# A minibinder against a putative quinol monooxygenase

The surface this binder covered was a helical stretch and an adjacent strand of a putative quinol monooxygenase from Pseudomonadota. It mixed aromatic and aliphatic side chains with arginine, lysine and histidine. The structures and outcomes here all came from a prediction model, and none was tested experimentally.

The target, possibly one domain of the protein: MIKMTLSALALGLAGVGVTTIPAAAQTPAPTYRQLDAGEHALVVRFTVLPEQRENFLRVMKARIADSRTHPAVVDFRILATADPLVFQGFESFTSRAAFQEFARTPQSHAFLTEMKSILARYLEVSFLTPLP

The starting binder, 84 residues long: MIELSRANLRLLKRALRRAVREVRRGRPASVTEVSDDAIIFVVYDPAIGKFMVDIYVEKNGDPDNYEVEVLDLTVEEAEEVIDA

In silico complex, binder last:
């Protein structure tokens, strides 16, 4: 009993041994990348009618799930802001043509149509250019 | 080409006038116009130096019967549409 206790403590405090954490125990580093030059990106501002906020969240949850099924979509993130009626979207696509194909889908038209009655002002879109 | 009602054509021209004004002032242009049967986006894409103009028009009030047209217009081409 005494021998096992000493060996474990002595090796653990050897300093350089701190780097011997097993690979299975290591937390993977977060991944991150910039958009490639051919990728297309945009931000969208959603300003929601107070009485439609619950409907917006329901419709948007379905839209996010739908976006995961389309090969054109790289990112589709919808984020709350400090204003409970304002949401900010960041969307990116494999190319400008891929964005246009996504925009032509029946699901995109249905979403845009539902937004007519949900938003206090219609979608405000800005296109973004990847940094060189 | 999508056929636009006179009312929707006026909305398109209004959106283009606002968008051209913003770009000439050095500002981002993002203009939308919505009617009962149409959705019009005019968004300046600085990567290509053109407006992307997306037009959705429903036929007979049926959300499943719609047309989509996408145009890429320079500022000069947008002004030609405005003046047409």

The binder laid a four-stranded sheet over this surface, with its S30 hydrogen-bonded to the backbone of target V125. Each variant made two swaps in the binder and was compared with the parent sequence, the best design up to that point.

## 1. P46S and A47L

We began in a binder loop, where P46 grazed target F127 and T129, and A47 grazed T129. Placed in the parent sequence, P46S and A47L shifted predicted binding very unfavorably. No reliable pose emerged. Such faint contacts hardly explained that, though the proline may have held the loop's shape.

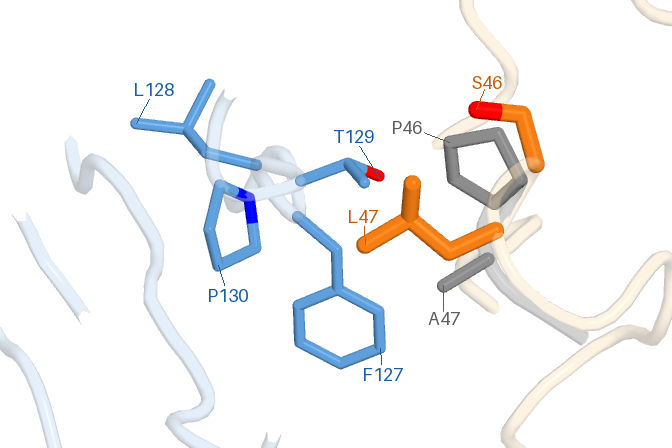
P46S and A47L laid onto the earlier pose near target F127 and T129, with old side chains gray, new ones orange and target residues blue. Throughout, dashed lines are the polar contacts of just the one model drawn; the text follows the consensus of the predictions, so the two can differ.

## 2. D36L and I48T

Both swaps fell in loops, where D36 made a backbone hydrogen bond to target K116 and I48 brushed target R96. The pair was predicted to be strongly affinity-reducing. The model could not place the binder with confidence. Perhaps leucine disturbed a turn that suited aspartate.

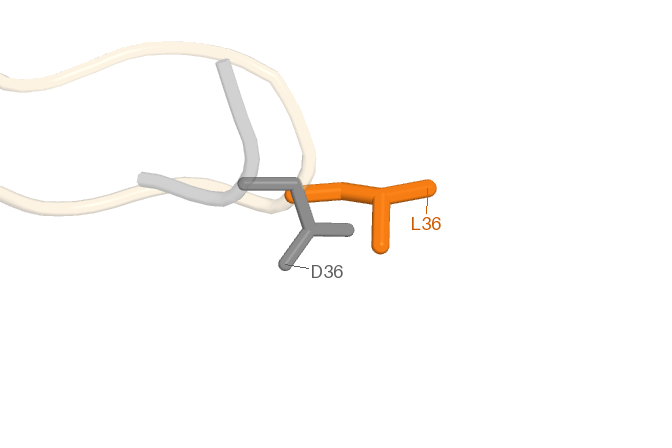
D36L, with no target residue close enough to draw.

## 3. A47T and E58Q

A47 lay at the edge of target T129, while E58, on the third strand, rested against target H109. With A47T and E58Q, the binder likely ranked far below the parent sequence. T47 packed on T129, but Q58 found no steady partner, suggesting that the lost charge mattered.

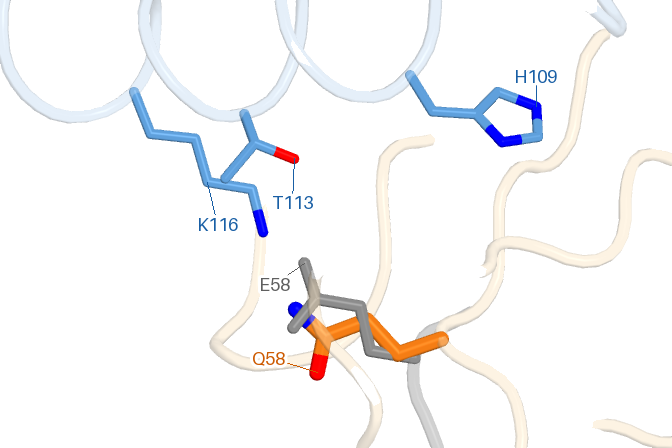
E58Q with target H109, T113 and K116.

## 4. F41M and Y66F

On the second strand, F41 touched target L112, Y122 and V125. On the fourth, Y66 touched target H109. Variant F41M/Y66F behaved in the model as an improved binder and became the parent sequence.

M41 kept only L112, F66 added target P106, and binder M52 reached target Q100. A less polar ring may have suited the proline, although neither swap was tested alone.

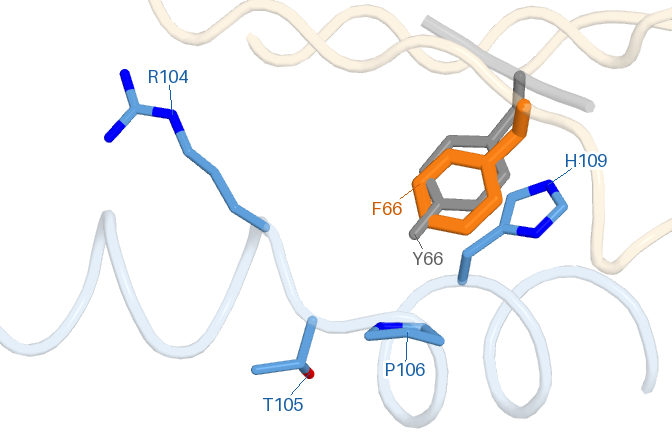
Y66F with target P106 and H109.

## 5. D45E and Y56L

D45 formed a salt bridge with target R96 and packed on F127. Y56 hydrogen-bonded to the backbone of target A103 and lay against A103, H109 and L112. For D45E with Y56L, the model expected binding to fall steeply. It gave no dependable pose. Leucine lacks both ring and hydroxyl, a plausible cost, but the longer acid could also have contributed.

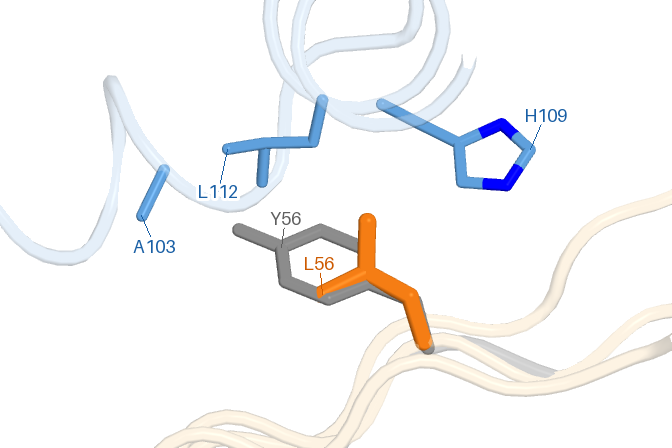
Y56L laid onto the earlier pose near target A103, H109 and L112.

## 6. D45E and E58Q

Here the swaps combined at D45, the partner of target R96 and F127, and E58, the partner of target H109. They moved predicted binding sharply in the unfavorable direction.

E45 kept both partners, salt bridge included, while Q58 again drifted free. Binder I39 lost target Y122, and binder P63 lost its backbone bond to H109. Suspicion fell on E58Q, without clearing D45E.

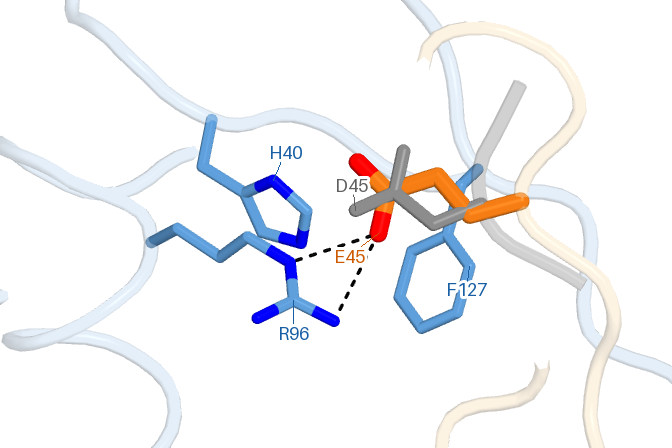
D45E with target H40, R96 and F127.

## 7. V34S and Y44E

V34, on the first strand, packed against target K116 and Y122, whereas Y44 only skimmed target F127. The computed verdict on V34S with Y44E was a large loss of affinity.

S34 retained only K116, and E44 stayed peripheral. Binder I39 lost Y122, and binder M52 lost target R96 and Q100. Serine was perhaps too short, or the new charge unsettled the sheet.

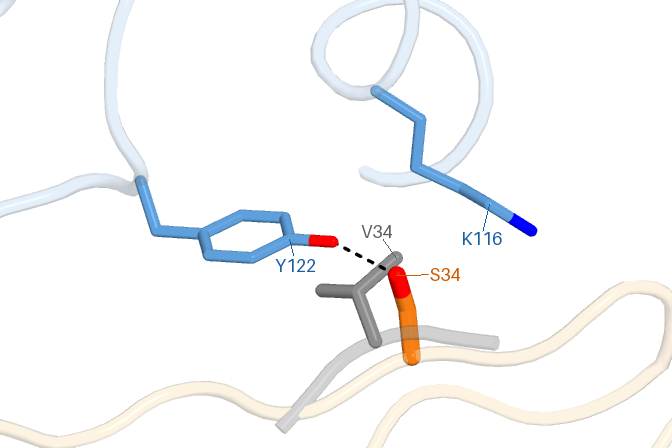
V34S with target K116 and Y122.

## 8. A38T and I48H

A38 sat at the fringe of target K116, and I48 now leaned on target R96. With A38T and I48H, the binder likely stood alongside the parent sequence, which we kept. Both contacts persisted, and binder A47 settled against target T129. These edge positions seemed to tolerate some polarity.

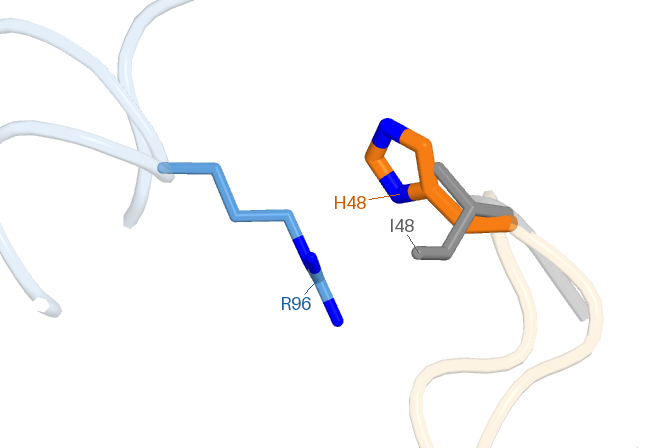
I48H with target R96.

## 9. I48E and F66N

I48 touched target R96, and F66 covered target P106 and H109. Variant I48E/F66N behaved as a predicted equivalent of the parent sequence and was not adopted.

E48 packed on R96 without a salt bridge, and N66 kept only H109, which binder E58 and P63 both lost. Apparently neither the ring nor those contacts were indispensable here.

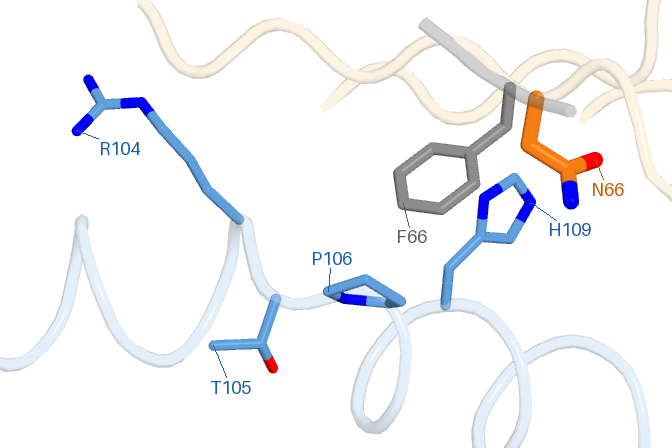
F66N with target P106 and H109.

## 10. I48D and F66T

The same positions changed again, I48 beside target R96 and F66 over target P106 and H109. For I48D with F66T, the model expected binding to drop greatly.

D48 gained a salt bridge to R96, and T66 held only H109. Binder E58 and P63 again left H109, and binder I39 also left target Y122. These contacts resembled the previous variant's too closely to explain the gap.

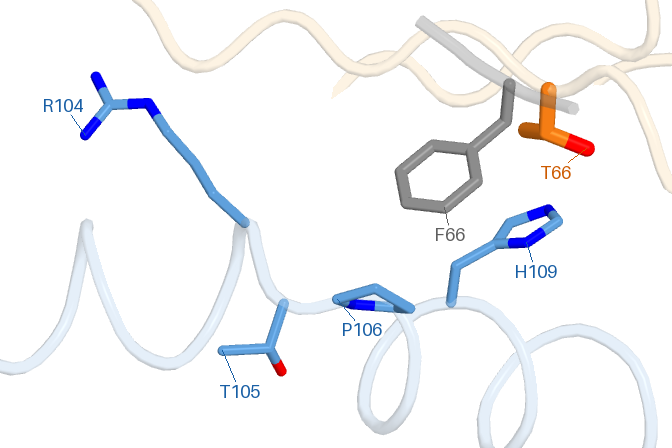
F66T with target P106 and H109.

## 11. A47G and E58R

A47 was marginal to target T129, and E58 packed on target H109. Introducing A47G and E58R shifted modelled binding heavily for the worse.

G47 had no stable contact and R58 scarcely reached H109. Binder S30 gained target L123 and E124, but binder I39, M41 and M52 lost target K116, L112 and Q100, respectively. Charge reversal near a lysine, or a looser loop, may have displaced the sheet.

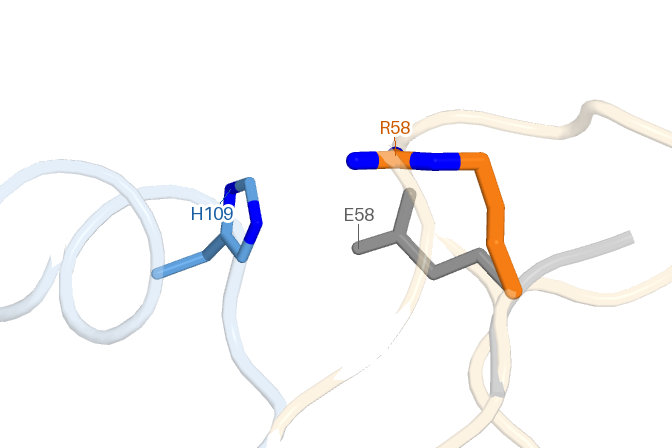
E58R near target H109, with the old binder laid onto the new pose.

## 12. V34Q and V70I

V34 lay against target K116 and Y122, and V70, on the fourth strand, against target Q100 and R104. V34Q with V70I was predicted to be affinity-enhancing, and both entered the parent sequence.

Each kept its partners, although binder I39 lost Y122. The contacts offered no clear explanation, but longer side chains may have fitted more closely against these long target residues.

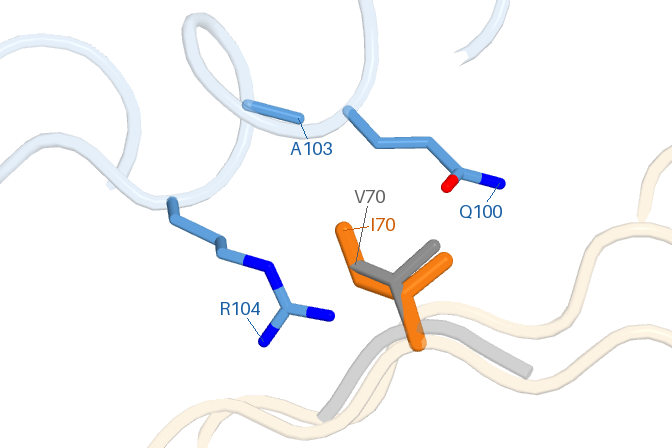
V70I with target Q100, A103 and R104.

## 13. I39L and Y56H

I39 packed on target L112 and K116. Y56 bonded to the backbone of target A103 and touched H109 and L112. With I39L and Y56H, the binder likely ranked below the parent sequence.

L39 traded K116 for target Y122. H56 kept its packing but hydrogen-bonded to H109 instead, as did binder E58. The new bonds perhaps failed to replace tyrosine's link to the backbone.

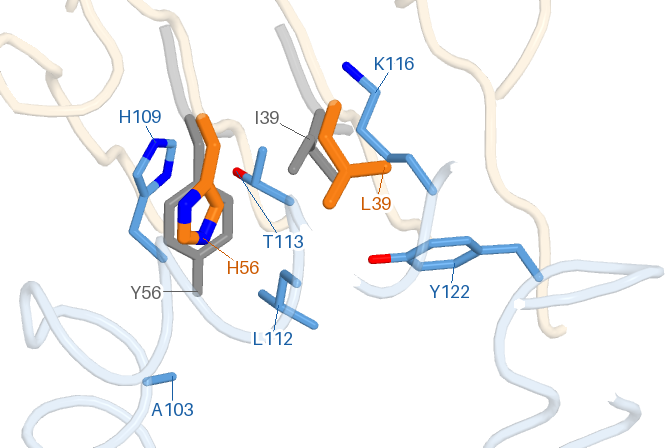
Y56H and I39L with target A103, H109, L112, K116 and Y122.

## 14. D54I and I70S

D54, on the third strand, hardly reached target A103, while I70 covered target Q100 and R104. Variant D54I/I70S behaved as a compromised binder in the prediction.

I54 reached target F99, S70 hydrogen-bonded to Q100, and binder V68 made a backbone bond to R104. Losing isoleucine's packing at position 70 may have outweighed these gains.

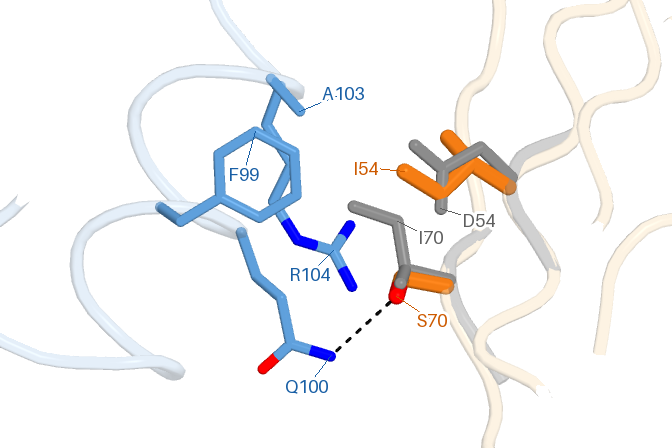
I70S and D54I with target F99, Q100, A103 and R104.

## 15. T32S and D54F

T32, on the first strand, touched target Y122, and D54 sat just short of target A103. For T32S with D54F, the model expected binding to rise, and both were carried forward.

S32 kept Y122, which binder I39 and M41 regained. F54 packed on target F99, A103 and F127. An aromatic ring plausibly suited this nonpolar patch better than an acid, though T32S may have helped.

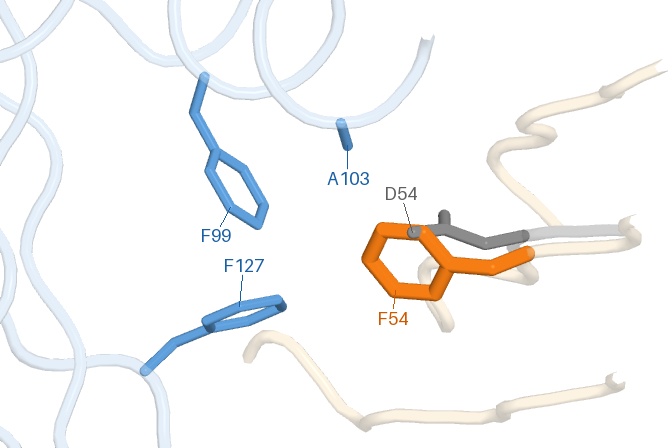
D54F with target F99, A103 and F127.

## 16. F54L and D72K

F54 spanned target F99, A103 and F127, and D72, on the fourth strand, formed a salt bridge with target R96. F54L and D72K turned predicted binding strongly unfavorable.

L54 only grazed F99 and A103, K72 merely brushed target Q100, and binder M41 lost target Y122. Poorer filling and repulsion from R96 were both plausible causes.

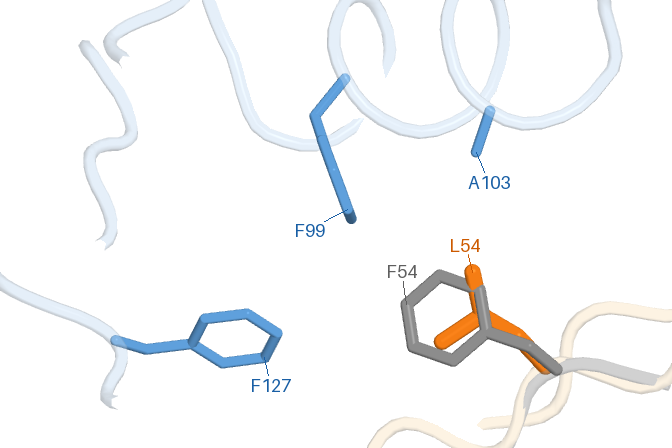
F54L with target F99, A103 and F127.

## 17. D37F and D72I

D37, in a loop, skirted target K116, while D72 paired with target R96. D37F with D72I was computed to be affinity-reducing. F37 remained peripheral, and I72 only skimmed R96 and target Q100. The missing salt bridge was a likely cost, shared with the previous variant.

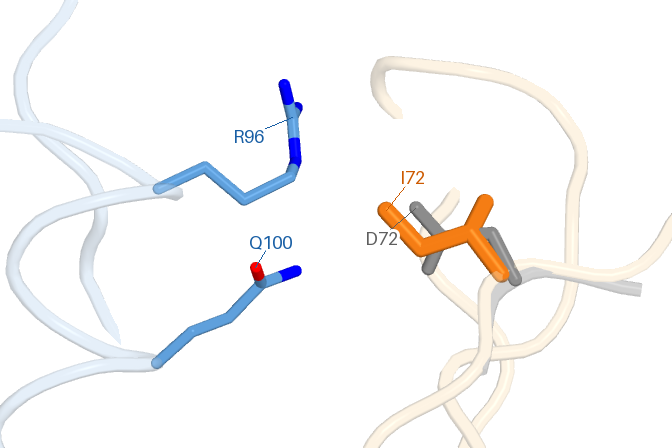
D72I with target R96 and Q100.

## What this target wanted

The best design was variant 15, carrying T32S, V34Q, F41M, D54F, Y66F and V70I. It had a confidently modelled interface and was predicted to bind far better than the start.

Its sequence: MIELSRANLRLLKRALRRAVREVRRGRPASVSEQSDDAIIMVVYDPAIGKFMVFIYVEKNGDPDNFEVEILDLTVEEAEEVIDA

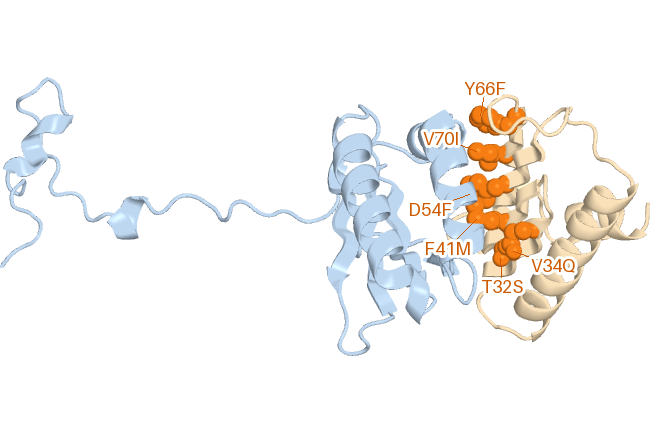
The final complex, with the target pale blue, the binder pale orange and the changed side chains as orange spheres.

Since swaps came in pairs, each single preference remained an inference. The predictions favored a nonpolar center, with binder F54 and M52 on target F99 and F127, binder V43 on target V125 and F127, and binder I39 and M41 on target L112 and Y122. They favored tyrosine at binder position 56, reaching the backbone of target A103, and acids at the rim: D45 and D72 for target R96, and E58 beside target H109.

Binder Q34 and I70 supplied length against target K116 and R104, while S30 and S35 tied the first strand to the target by hydrogen bonds. Binder positions 48 and 66 accepted some substitutions but not reliably.

The predictions argued against replacing those acids, shrinking positions 54 or 56, putting serine at 34 or 70, and disturbing the loops at D36 and P46. An extra hydrogen bond or salt bridge was no assurance of better predicted binding when packing was lost alongside it.